Q: The target is MutT, an 8-oxo-dGTP pyrophosphatase of the NUDIX family from Actinomycetes, and the binder is an 89-residue minibinder.

Target sequence: MDGPDRLRSNGMPEYLVERNPGYFEYQLPISVKLVIDMAGKIPLLMNERDEWELPGGKLEVGETPEVCVCREVFEELDLTVSVEDIIDTWVYEITPLRHAFIVTYGTTYTGRRQPCSSNEHKQLGLFDYADIPSLPMPDPYKQSIHTWQQTLKER

Starting design: NNNGGFNPEEAEELLKLLEKLKEEIMEFILKYNPDPGKGEDDLSPADLVLINVEKVMKAVKEGENLVELKKKYEKLAKKFEELEEEAEQ

Predicted structure:
Amino acid sequence: MDGPDRLRSNGMPEYLVERNPGYFEYQLPISVKLVIDMAGKIPLLMNERDEWELPGGKLEVGETPEVCVCREVFEELDLTVSVEDIIDTWVYEITPLRHAFIVTYGTTYTGRRQPCSSNEHKQLGLFDYADIPSLPMPDPYKQSIHTWQQTLKER
Amino acid sequence: NNNGGFNPEEAEELLKLLEKLKEEIMEFILKYNPDPGKGEDDLSPADLVLINVEKVMKAVKEGENLVELKKKYEKLAKKFEELEEEAEQ
Repeated sequence: MDGPDRLRSNGMPEYLVERNPGYFEYQLPISVKLVIDMAGKIPLLMNERDEWELPGGKLEVGETPEVCVCREVFEELDLTVSVEDIIDTWVYEITPLRHAFIVTYGTTYTGRRQPCSSNEHKQLGLFDYADIPSLPMPDPYKQSIHTWQQTLKER
Repeated sequence: NNNGGFNPEEAEELLKLLEKLKEEIMEFILKYNPDPGKGEDDLSPADLVLINVEKVMKAVKEGENLVELKKKYEKLAKKFEELEEEAEQ
């Protein structure tokens, strides 16, 4: 038996909740993403929309965002990573009816393991920073990667 | 068309068809709240059709080949019709 709210749409996008008459709040899924600098290469995954995206995924109940993104990176890329800094947050309007809240972290990977796409149906790519602007990928992801590059240069 | 140059009037007509299809898909999603698909972003098959409609609209605005884009529109409209029929079962 599915939950009653999923089965009984009230005619509003899932990301909107009317708390009082005429007063709306966001109710968003949270995705946590990681920019990984691997000796100047950035691993990205191809999604079902034929677009590149940062590795990461949905925040689960009981996780911190840092634990979430490390778990997702291990699952998707077979890498053990740590989080260094938060880069940004933004609301991803995937369609007019589907929005998500994105938390983006950055890290530098200096280990010897090469990333390996799991059998989870996602193509892996490793890209130089110079190639990022031309990729089929949302501009906010491109901006997050650029911001991380600048942060690393200033260290 | 096989004589295939860019025709602004044909592009505008195709954009109107795409805009109408987009609105119909959005109304369908709101009415039926279809189950999420396989992706981590909770996208149903109807959401994916909507995304592809928006990509075709962008391609028309950027002046890409209208013969190819009209074929994509027709495939998307047919896919949406199938989703509507399934939901009305």

How does this design sit on the target?

A: All structures and outcomes here are computed from models of the complex, not measured. The binder's first helix lays Met26, Ile29 and Leu30 against target Leu97. The following loop brings Glu40, Asp41 and Asp42 to target Lys33, Arg49 and Lys58, respectively. The second helix rests on the target loops around Arg49 and Thr95. This design is the current lead until a variant outranks it.

Q: What does Lys70 to Arg do in the binder's third helix?

A: Predicted affinity is essentially unchanged. Neither side chain makes a lasting contact with the target, and Lys70 stays.

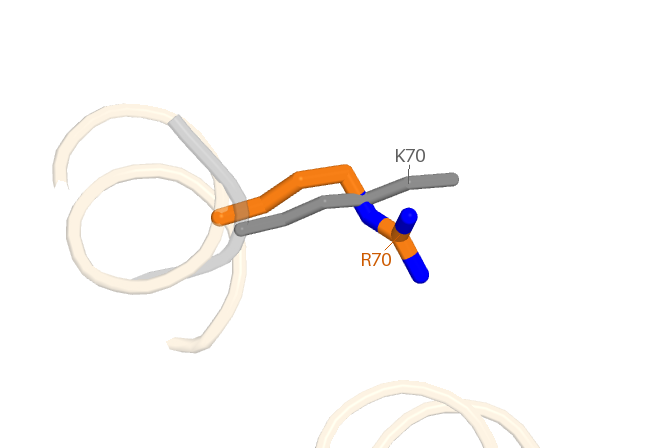
Lys70 to Arg, with the old side chain gray and the new one orange; target residues, blue in close-ups, are too distant to appear here. Only one of the repeated predictions is pictured each time, with dashes for its possible hydrogen bonds; a bond that most other predictions lack is treated as absent in the text.

Q: And Gly39 to Lys, in the binder's loop?

A: This variant is predicted to bind worse. Glycine grazes target Glu48, whereas lysine brushes target Lys58 and Glu72, and binder Asn33 picks up target Glu14. The loop may have to rearrange to house a side chain here, so glycine is kept.

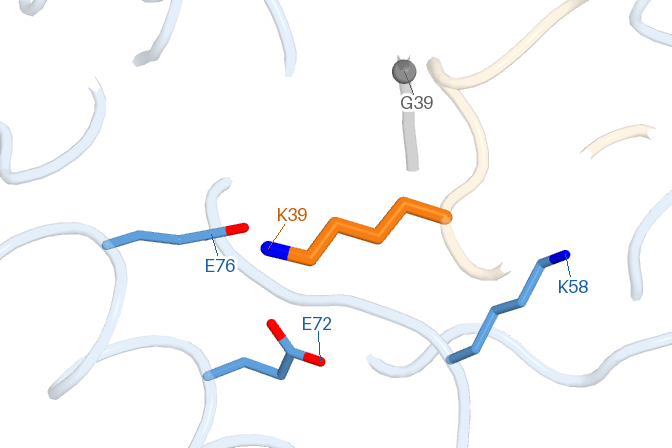
Gly39 to Lys near target Lys58, Glu72 and Glu76, with the old binder laid onto the new pose.

Q: How does Pro36 to Ser fare in the same loop?

A: The modelled interaction is about as strong as before. Proline has no stable contact, while serine hydrogen-bonds to target Glu14. The loop also gains hydrogen bonds to target Arg98 and Ser31, but binder Asp42 loses its salt bridge, and Leu43 and Asp47 lose some packing. Gains and losses seem to cancel, and the current lead stands.

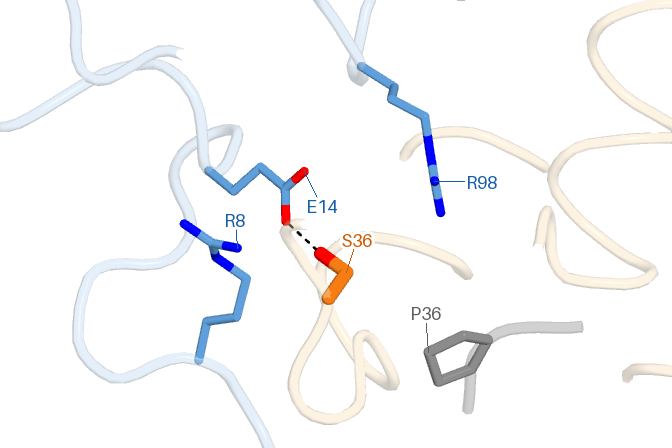
Pro36 to Ser with target Arg8, Glu14 and Arg98, the old binder overlaid on the new pose.

Q: What about the nearby Pro34 to Ser?

A: Predicted binding hardly moves. A glancing contact with target Arg98 gives way to a hydrogen bond with target Glu14, and binder Glu40 meets target Tyr141. An added hydrogen bond need not pay, since its partners must give up water to form it. Proline stays.

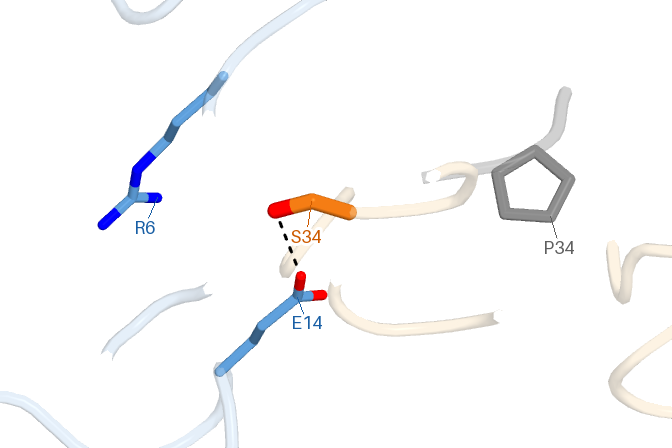
Pro34 to Ser with target Arg6 and Glu14, the old binder overlaid on the new pose.

Q: In the second helix, what comes of Leu48 to His?

A: Predicted affinity decreases, so leucine is retained. Leucine rests against target Glu48; histidine keeps that contact, adds a hydrogen bond to it and reaches target Arg49. Despite some new packing elsewhere, binder Leu43 loses its hold on Arg49, which may outweigh the additions.

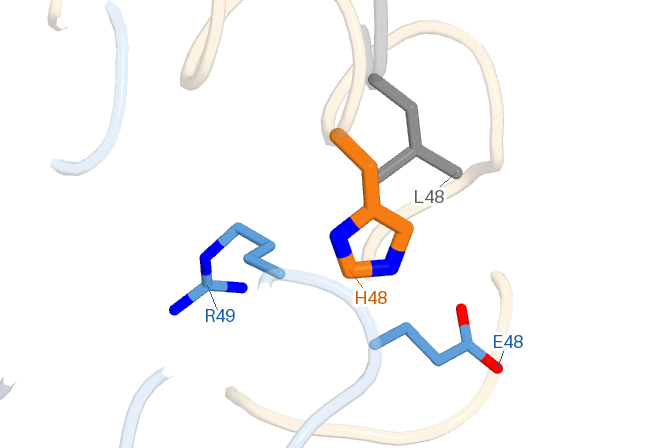
Leu48 to His beside target Glu48 and Arg49.

Q: And Lys55 to Glu, further along that helix?

A: The modelled interaction gets weaker. Lysine donates a hydrogen bond to the backbone of target Arg49 and forms a salt bridge with target Glu51. Glutamate loses both and sets a negative charge beside Glu51, probably adding repulsion. Lys55 stays.

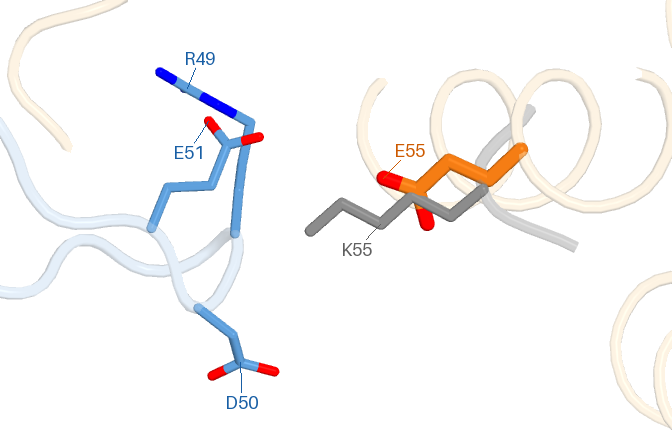
Lys55 to Glu with target Arg49, Asp50 and Glu51.

Q: What happens with Leu30 to Phe, in the first helix?

A: It is predicted to bind worse and is set aside. Both residues lie against target Gly11, Met12, Pro13 and Leu97, but the backbone hydrogen bond to target Ser9 disappears. The larger ring may fit less comfortably while reaching no new partner.

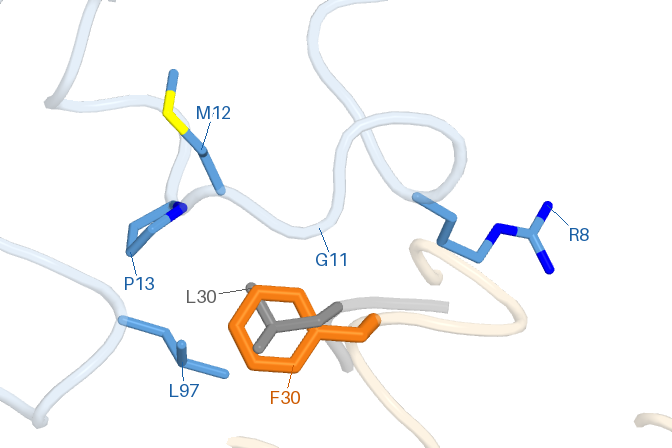
Leu30 to Phe among target Arg8, Gly11, Met12, Pro13 and Leu97.

Q: How about Leu50 to Ser, in the second helix?

A: Predicted affinity decreases sharply, and leucine stays. Leucine sits against target Thr95, but the serine variant cannot be placed reliably on the target, so its contacts cannot be read. Loss of nonpolar bulk is a plausible cause.

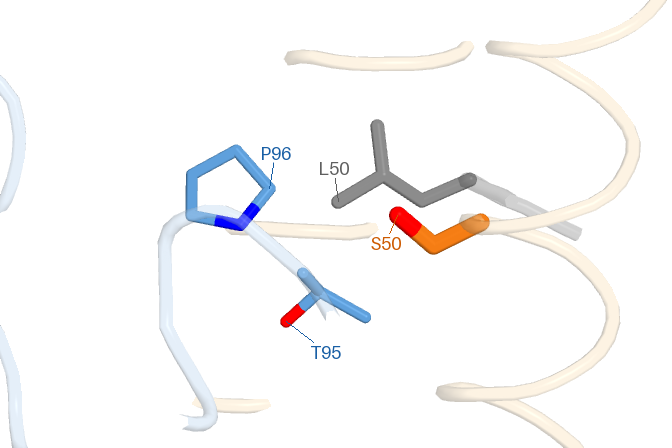
Leu50 to Ser with target Thr95 and Pro96.

Q: Back in the loop, what does Asp41 to Ile do?

A: The variant is predicted to bind far worse and is dropped. Aspartate forms a salt bridge with target Arg49 and touches Ile94, though it also lies near the acidic Glu53. With isoleucine, no trustworthy binding arrangement emerges. A branched hydrocarbon presumably suits these charged surroundings poorly.

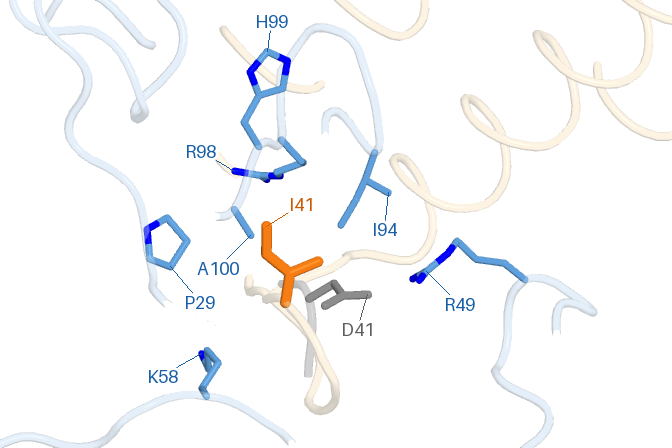
Asp41 to Ile with target residues including Arg49, Lys58, Ile94 and Arg98.

Q: What if the mutation is Leu50 to Tyr?

A: Predicted affinity stays about level. Tyrosine keeps the contact with target Thr95 and extends to Pro96, while binder Pro36 and Glu40 meet target Tyr15 and Tyr141, respectively. Taken with serine, this suggests that position 50 needs enough bulk to cover Thr95 and gains little from more. The current lead keeps leucine.

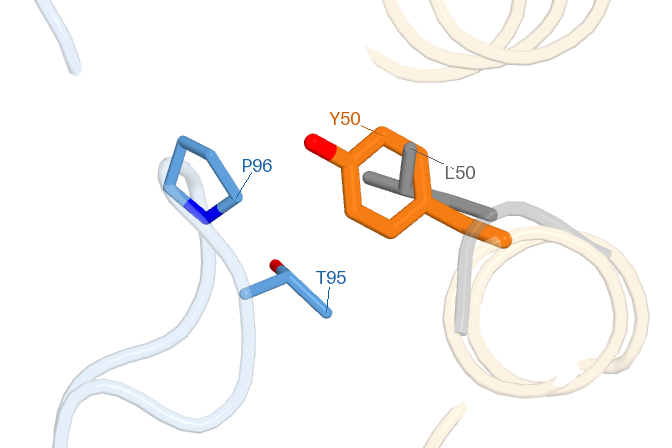
Leu50 to Tyr with target Thr95 and Pro96.

Q: And Gly37 to Phe, in the loop?

A: The modelled interaction gets stronger, and this variant becomes the current lead. Glycine has no persistent partner, whereas phenylalanine lies against target Gln27, Leu28 and Pro29 and makes a backbone hydrogen bond to target Lys58. Binder Pro36 also settles onto Gln27. The ring probably helps by covering a partly nonpolar patch that glycine leaves open.

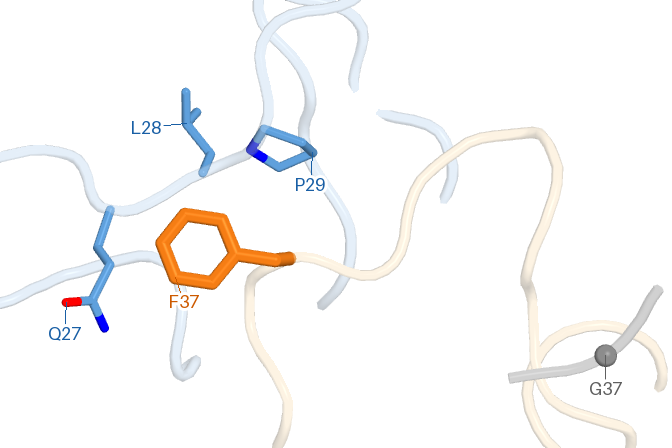
Gly37 to Phe with target Gln27, Leu28 and Pro29, the old binder overlaid on the new pose.

Q: With Phe37 in place, what does the loop mutation Glu40 to Asp do?

A: There is little change in predicted binding. The shorter acid keeps the salt bridge to target Lys33, the backbone hydrogen bond to Arg49 and the packing on Tyr92. It gains a hydrogen bond to target Ser31 but gives up Ile94, Tyr141 and the Arg49 salt bridge. Binder Asp41 loses its bridge to target Lys122 but escapes the like charges of Glu53 and Glu76. The trade appears even, and Glu40 stays.

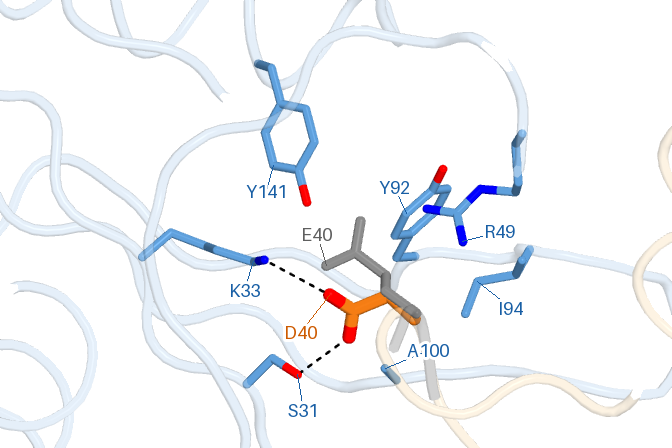
Glu40 to Asp with target residues including Ser31, Lys33, Arg49, Tyr92 and Tyr141.

Q: What about Asn33 to His, early in the loop?

A: It is predicted to bind about equally well, so it is not carried forward. Both residues make a backbone hydrogen bond to target Arg98, and the histidine ring adds no contact.

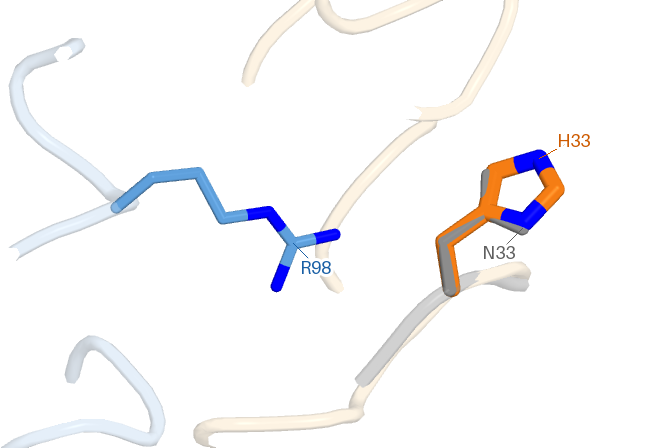
Asn33 to His beside target Arg98.

Q: And Asn33 to Asp?

A: Predicted affinity increases, and Asp33 joins Phe37 in the current lead. Aspartate keeps the backbone hydrogen bond to target Arg98 and adds a salt bridge to it. Binder Pro36 gains target Tyr15, although binder Lys38 now brings a like charge near Arg98. Since aspartate resembles asparagine in shape and histidine makes little difference, the negative charge is the likely cause.

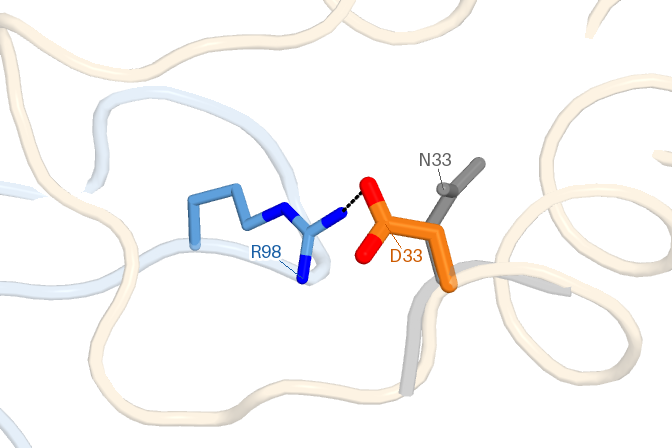
Asn33 to Asp beside target Arg98.

Q: In the first helix, how does Glu23 to Gln fare?

A: The modelled interaction holds steady. Glutamate leans on target Arg8 and glutamine finds no regular partner, so that contact seems to contribute little. The current lead is unchanged.

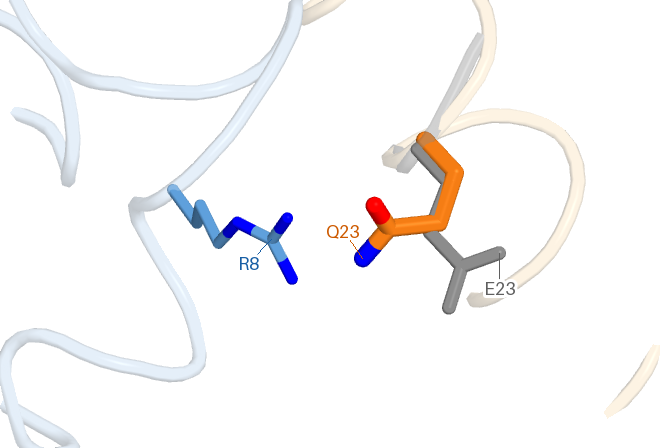
Glu23 to Gln near target Arg8.

Q: What does Pro36 to Tyr do in the loop?

A: The modelled interaction gets much weaker, and proline stays. In the current lead it nestles against target Glu14, Tyr15 and Gln27. Tyrosine instead touches target Leu7 and Glu14. New backbone hydrogen bonds form to target Glu14 and Arg98, but binder Asp33 and Asp35 lose theirs to Arg98, and Pro34 leaves Glu14. Serine is tolerated in the starting design, so the trouble may be tyrosine's bulk, or a greater reliance on proline in this version of the loop.

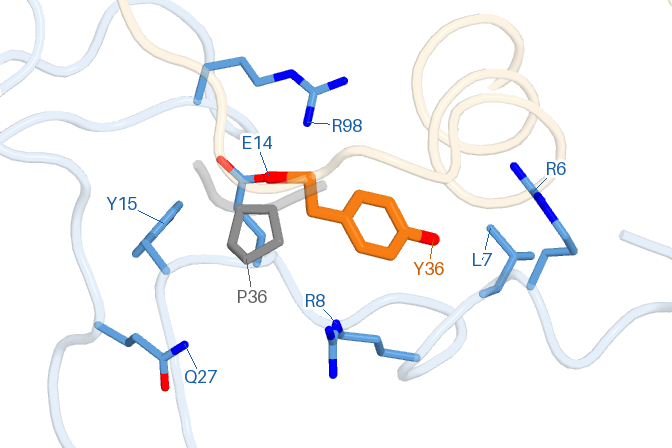
Pro36 to Tyr with target residues including Leu7, Glu14, Tyr15, Gln27 and Arg98.

Q: And Glu23 to Asn, in the first helix?

A: Predicted affinity is much the same, and glutamate remains. Like glutamine, asparagine lets go of target Arg8 at no evident cost.

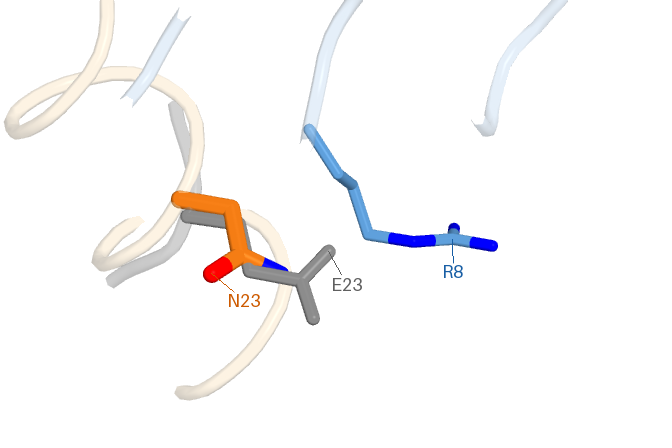
Glu23 to Asn near target Arg8.

Q: What comes of Gly39 to Leu, in the loop?

A: This variant is predicted to bind far worse, so glycine stays. Glycine now just skims target Pro29, Lys58 and Ile94. Leucine presses against Pro29, Ser31 and Lys58, and binder Leu48 gains target Arg49. However, binder Pro36 loses target Gln27, and Asp42 loses its salt bridge to Lys58. As with lysine, a side chain here seems to push the loop out of place.

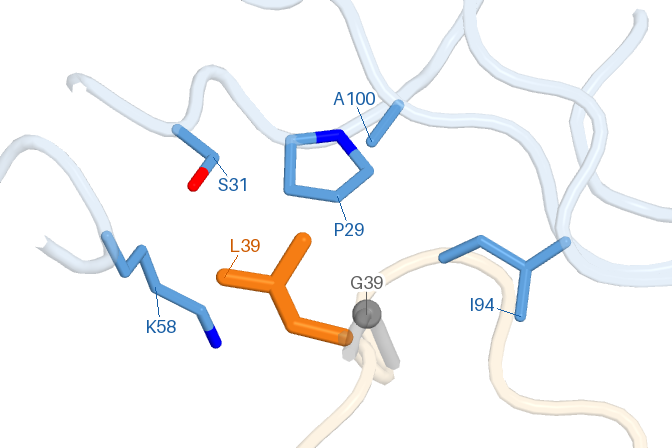
Gly39 to Leu with target Pro29, Ser31, Lys58, Ile94 and Ala100.

Q: Which design ranks highest overall?

A: The one carrying Gly37 to Phe and Asn33 to Asp. It is predicted to bind far better than the starting design, and its interface is modelled with confidence.

Final design: NNNGGFNPEEAEELLKLLEKLKEEIMEFILKYDPDPFKGEDDLSPADLVLINVEKVMKAVKEGENLVELKKKYEKLAKKFEELEEEAEQ

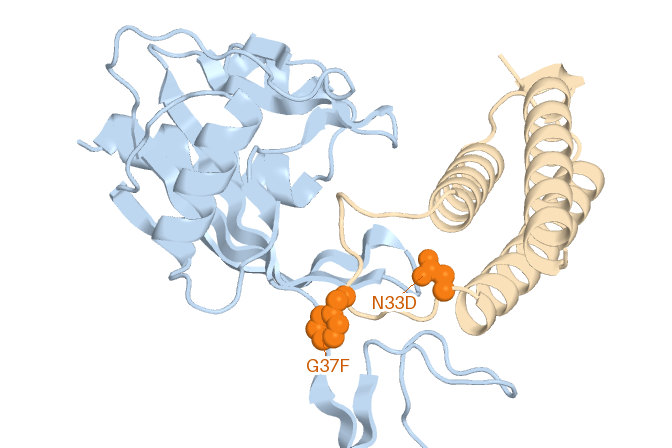
The final complex, with the target pale blue, the binder pale orange and the side chains of Asp33 and Phe37 as orange spheres.

Q: So what does this target want from a binder?

A: The predictions favor an acidic loop with an aromatic anchor. Binder Phe37 covers target Gln27 to Pro29, and Asp33 pairs with target Arg98. Acids at binder positions 40 to 42 meet target Lys33, Arg49, Lys122 and Lys58, with either acid serving at 40. On the helices, the predictions favor leucine at 30 and 48, a large side chain such as leucine or tyrosine at 50 over target Thr95, and lysine at 55 facing target Glu51.

They disfavor lysine or leucine in place of Gly39, tyrosine at 36, isoleucine at 41, serine at 50 and a negative charge at 55. Binder positions 23, 34 and 70 tolerate the mutations tried. Extra contacts alone are a poor guide, because a new side chain can gain its own while costing its neighbors theirs.